Reading the interface of a minibinder against an AFP-like domain-containing protein

The target, an AFP-like domain-containing protein from Betaproteobacteria, had this sequence: MGLMRIGNRIVGEGRAALMFAEEGQANQGDAAVAMRMSQLAADCMADGIEFQFFLADDMYIRTDPGYDIYKSRELSATEIRDIISHAQACGLLCQVAGLSPAIIELCAEAGADVFCVNATDLTNPKIIDAVTSTGKPFWLATLMGTMDEIDWAVNHALGRGCSNVGLLHGQHVMSSDTTRGVPPELLQLDCIELFKRRYGLVTGFVDHTATRFVPALAVAKGAALITKHLAPDQDWRGPDWVVCLDPEGWKESKWMLDYASASSGASKEISQMEFKDRSVHRRGLFTRHALPAGHVLEPADLVALRPGKGGVDPKMLSEMVGRSLGRPLDAQHQIQWDDLAQR

The starting design was a helical minibinder of 91 residues: MSEALEARLQELYELLRELSPSDVNPFRRAAADVIRSSSPEDLREAYEALKAAADAADDSPEGRDIKRFYLQFLSSIYMTLGSQRFYDILG

The site combined a helical stretch of the target, from P65 to R73, with nearby loops carrying Q28, D64, H172 and D235 to V242. Binder helices 3, 4 and 5 gathered around the helical stretch, while helix 2 and part of helix 4 met the loop around R237. All structures and binding outcomes here were estimated by computation, and none was measured.

In trial 1, carrying Y47L and Y87K, the binder was predicted to bind far more weakly than the starting design. Both tyrosines had rested on target P65, and Y87 had also hydrogen-bonded to target D64. Losing the rings may have cost packing, but the mutant could not be placed reliably, and neither mutation could be blamed alone.

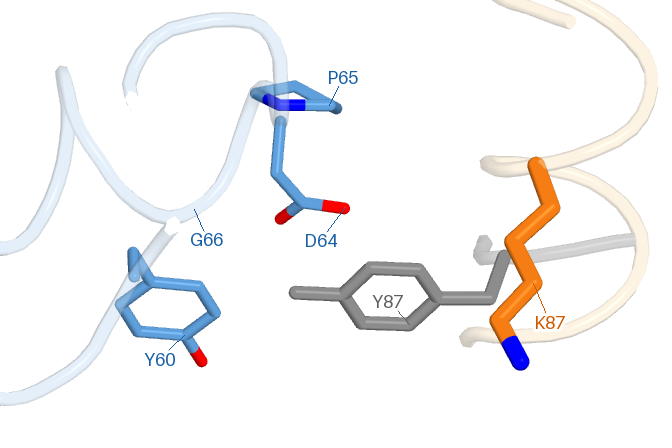
Y87K is shown near target D64 and P65, with the old side chain gray, the new one orange and target residues blue. These views use one predicted model apiece and draw its polar contacts as dashes; the discussion ignores those that don't recur across predictions.

In trial 2, S83E weakened the predicted association. The serine, on binder helix 5, had made no consistent contact, and the mutant's position on the target was too uncertain to explain the loss.

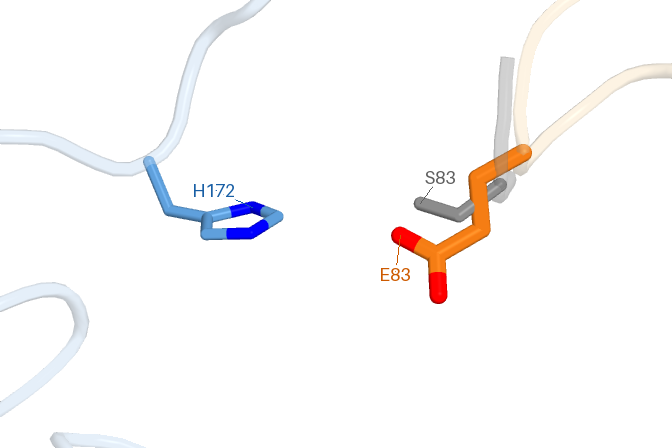
S83E is shown with target H172.

Trial 3 tested M79D, and the prediction was strongly favorable. On binder helix 4, methionine had packed against target G238 and P239. Aspartate kept that packing and added a salt bridge to target R73 and a backbone hydrogen bond to W241. Pairing opposite charges probably drove the gain, even though binder R28 now lay near the similarly charged R73 and binder L90 left P65. This became the best design so far.

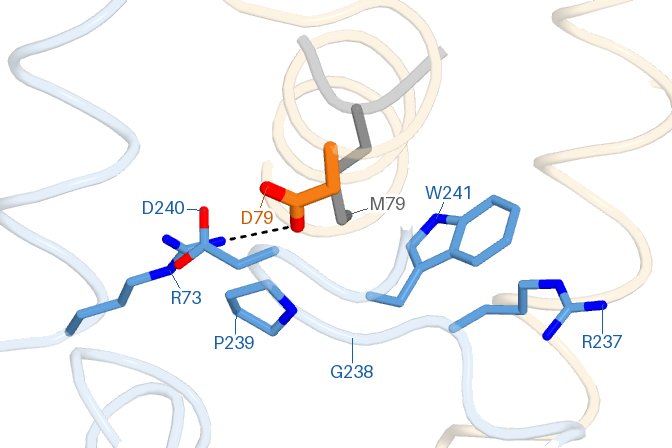
M79D is shown with target R73 and the loop from R237 to W241.

With Y70H and F86R in trial 4, modelled binding was weaker than for the best design so far. Binder Y70 had packed against and hydrogen-bonded to target D68, and F86 had covered target P65 and I69. Neither replacement held a contact. Binder K51 also lost its salt bridge to D68, and Y87 let go of D64. New packing by binder Y78 on G66 and L90 on P65 apparently did not compensate.

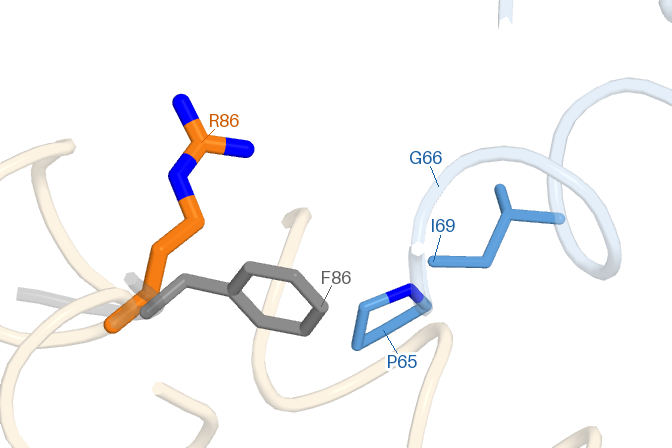
F86R is shown near target P65, G66 and I69.

Trial 5 repeated S83E, now alongside D79, and it weakened the predicted association. Serine had only grazed target H172, whereas glutamate packed against it, but binder D79 lost its backbone hydrogen bond to W241. The longer side chain may have nudged the binder out of position.

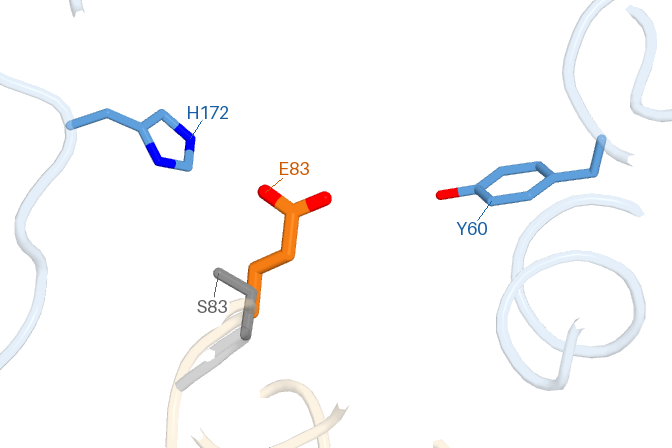
S83E is shown with target Y60 and H172.

For R85L with Y87T, in trial 6, the computed result was strongly unfavorable. Binder position 85 made no lasting contact with either side chain. Threonine at 87 lost the tyrosine's hydrogen bond to target D64 and its packing on D64 and P65. That made Y87T the likelier cause, although it was never tested alone.

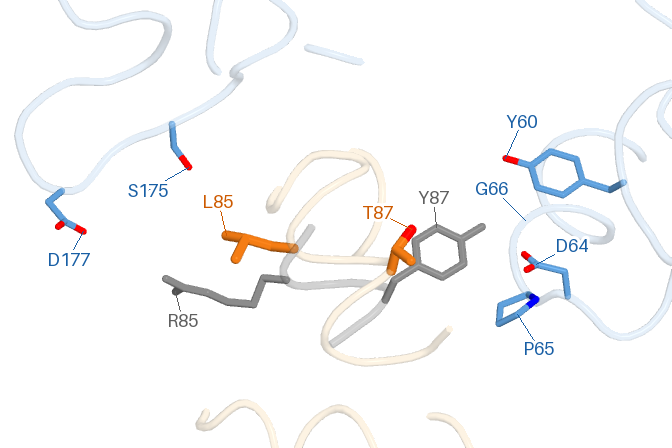
Y87T and R85L are shown with target residues including D64, P65 and S175.

Carrying N25F in trial 7, the binder was expected to bind far more weakly. The asparagine, on binder helix 2, had hydrogen-bonded to the backbone of target D235 and R237. Phenylalanine still packed on W236 but had no polar group to make those bonds, and binder R28 and R29 lost their packing on R237. The small amide seemed to anchor this helix to the loop.

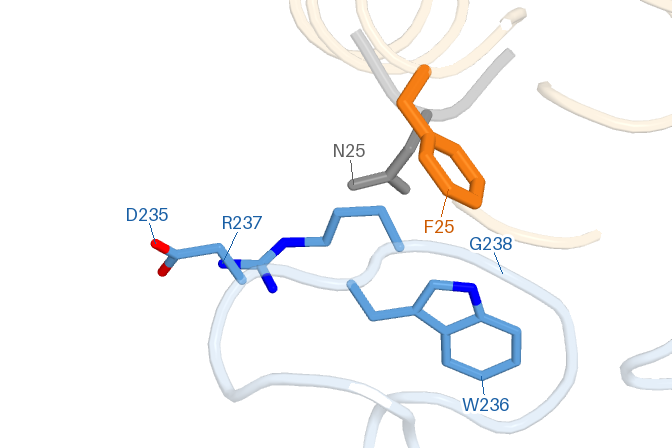
N25F is shown beside target D235 to G238.

In trial 8, R29Q left the predicted association about the same. Arginine had packed on target D235 and R237, while glutamine kept the R237 contact and hydrogen-bonded to the D235 backbone. A positive charge thus appeared dispensable here. The mutation was not kept.

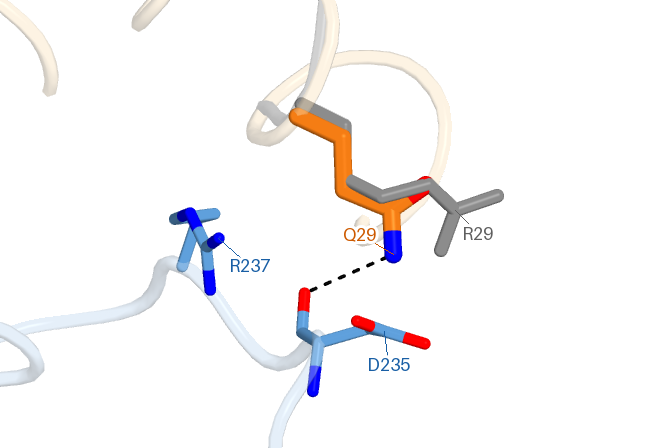
R29Q is shown with target D235 and R237.

Trial 9 tested L74P, and the prediction was strongly unfavorable. Leucine had packed on target I69, which proline only brushed. Binder Y78 also left I69, while N25 and R28 lost hydrogen bonds to target D235 and Q28, respectively. Proline cannot donate a backbone hydrogen bond, so it may have distorted binder helix 4 and spread the damage.

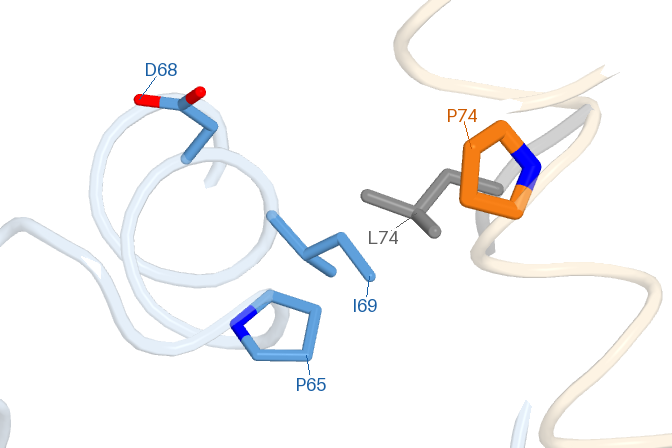
L74P is shown with target P65, D68 and I69.

With S83Y in trial 10, modelled binding was weaker. Like glutamate, tyrosine packed on target H172 while binder D79 lost its backbone hydrogen bond to W241. Since an acid and an aromatic behaved alike, size was a likelier problem than charge.

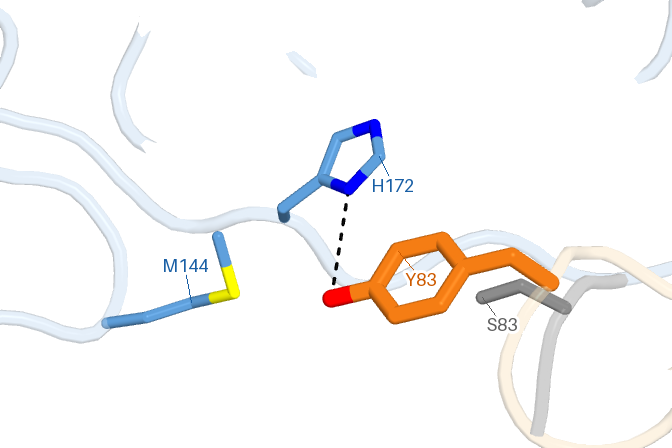
S83Y is shown with target M144 and H172.

In trial 11, R28V weakened the predicted association. Arginine had hydrogen-bonded to target Q28 and the R237 backbone, whereas valine kept only the packing on R237. Binder N25 lost its hold on the loop as well. The arginine's polar network seemed to be worth more than any repulsion from target R73.

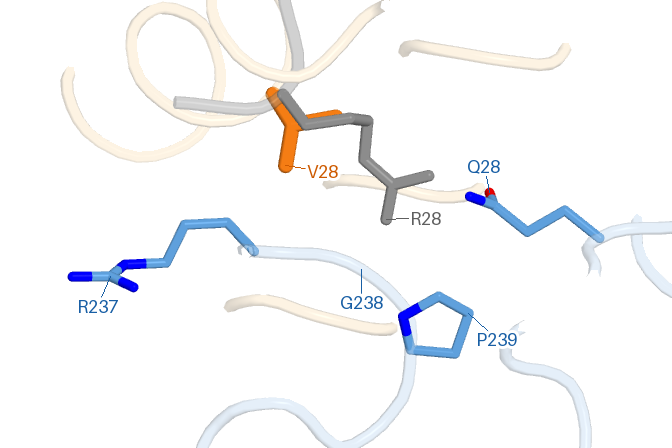
R28V is shown with target Q28 and R237 to P239.

For Y13F, in trial 12, the computed result was neutral. Neither side chain at this position on binder helix 1 made steady contact with the target, so the hydroxyl had little to contribute. Tyrosine was retained.

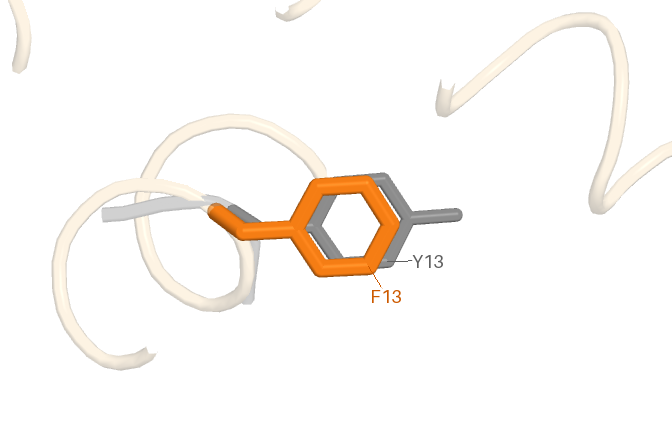
Y13F is shown with no target residue close enough to draw.

Carrying D79E in trial 13, the binder was predicted to bind more weakly. Glutamate still packed on target P239 but lost the R73 salt bridge and the contacts with G238 and W241. It hydrogen-bonded to the backbone of target D240 instead, close to that residue's negative charge. Binder L90 regained P65, and R29 left R237. One extra methylene apparently put the same charge in a poorer place.

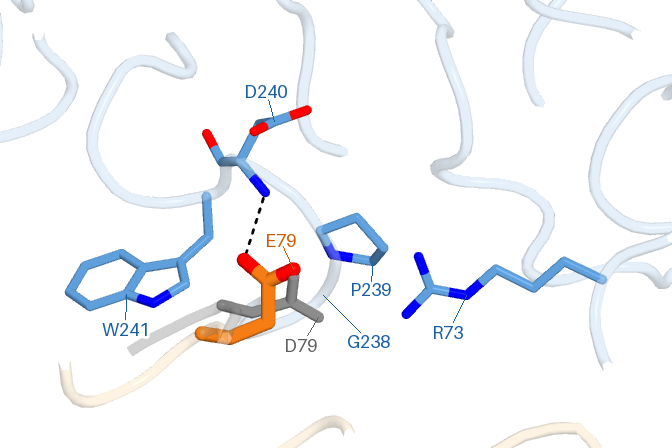
D79E is shown with target R73 and G238 to W241.

In trial 14, N25L weakened the predicted association. Leucine packed on target W236 but could not hydrogen-bond to the D235 and R237 backbone, and binder R29 lost its packing on R237. The penalty was smaller than with phenylalanine, perhaps because leucine was less bulky, but both results pointed to a need for the polar amide.

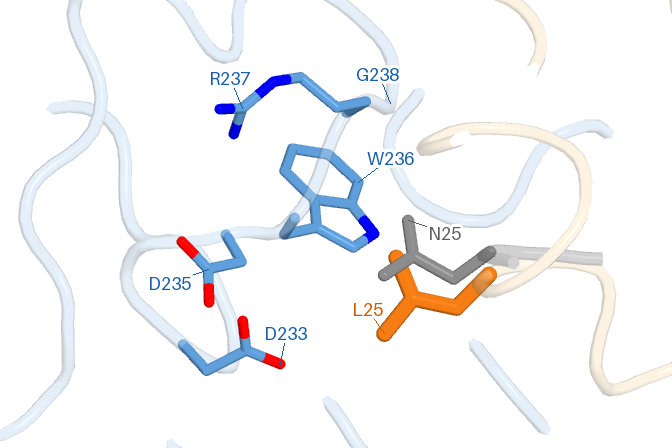
N25L is shown with target D233 and D235 to G238.

Trial 15 combined R29I and L71I, and the prediction was favorable. Binder I29 kept the arginine's packing on target R237 but not on D235, while I71 packed on target D68 and S72 just as leucine had. These contacts did not explain the gain, and neither mutation could be credited alone. Both were carried forward.

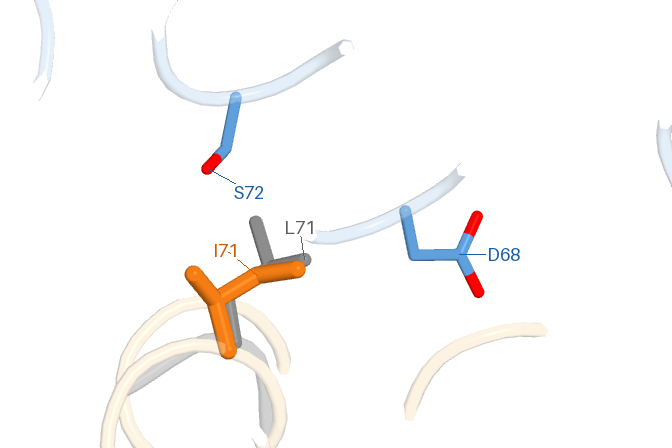
L71I is shown with target D68 and S72.

The best design overall carried R29I, L71I and M79D, and was predicted to bind far better than the start, with a confidently modelled interface: MSEALEARLQELYELLRELSPSDVNPFRIAAADVIRSSSPEDLREAYEALKAAADAADDSPEGRDIKRFYIQFLSSIYDTLGSQRFYDILG

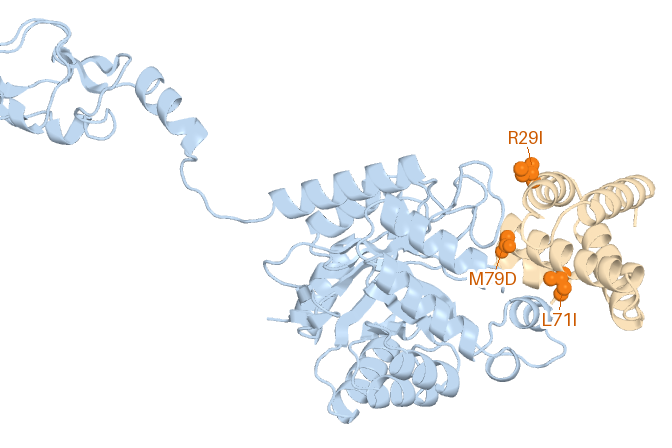
The final complex is shown with the target pale blue, the binder pale orange and the side chains that differ from the start as orange spheres.

Taken together, the predictions favored polar anchors along the target's D235 to P239 loop. Binder N25 supplied a small amide for the loop backbone, and R28 a long hydrogen-bond donor that also reached target Q28. Position 79 preferred a short acid, which paired with target R73 and packed on P239. Position 29 was more permissive, accepting glutamine or, alongside L71I, isoleucine.

Around the target's helix, the favored design covered P65 and I69 with aromatic and aliphatic side chains at binder Y47, L74, Y78 and F86. Binder Y70 and K51 engaged target D68, I71 packed on D68 and S72, and Y87 bonded to D64 while resting on P65. The predictions argued against hydrophobic replacements at 25 or 28, proline at 74, a longer acid at 79 and larger side chains at 83. They also disfavored replacing the aromatics at 47, 70, 86 and 87, though that evidence came only from paired mutations.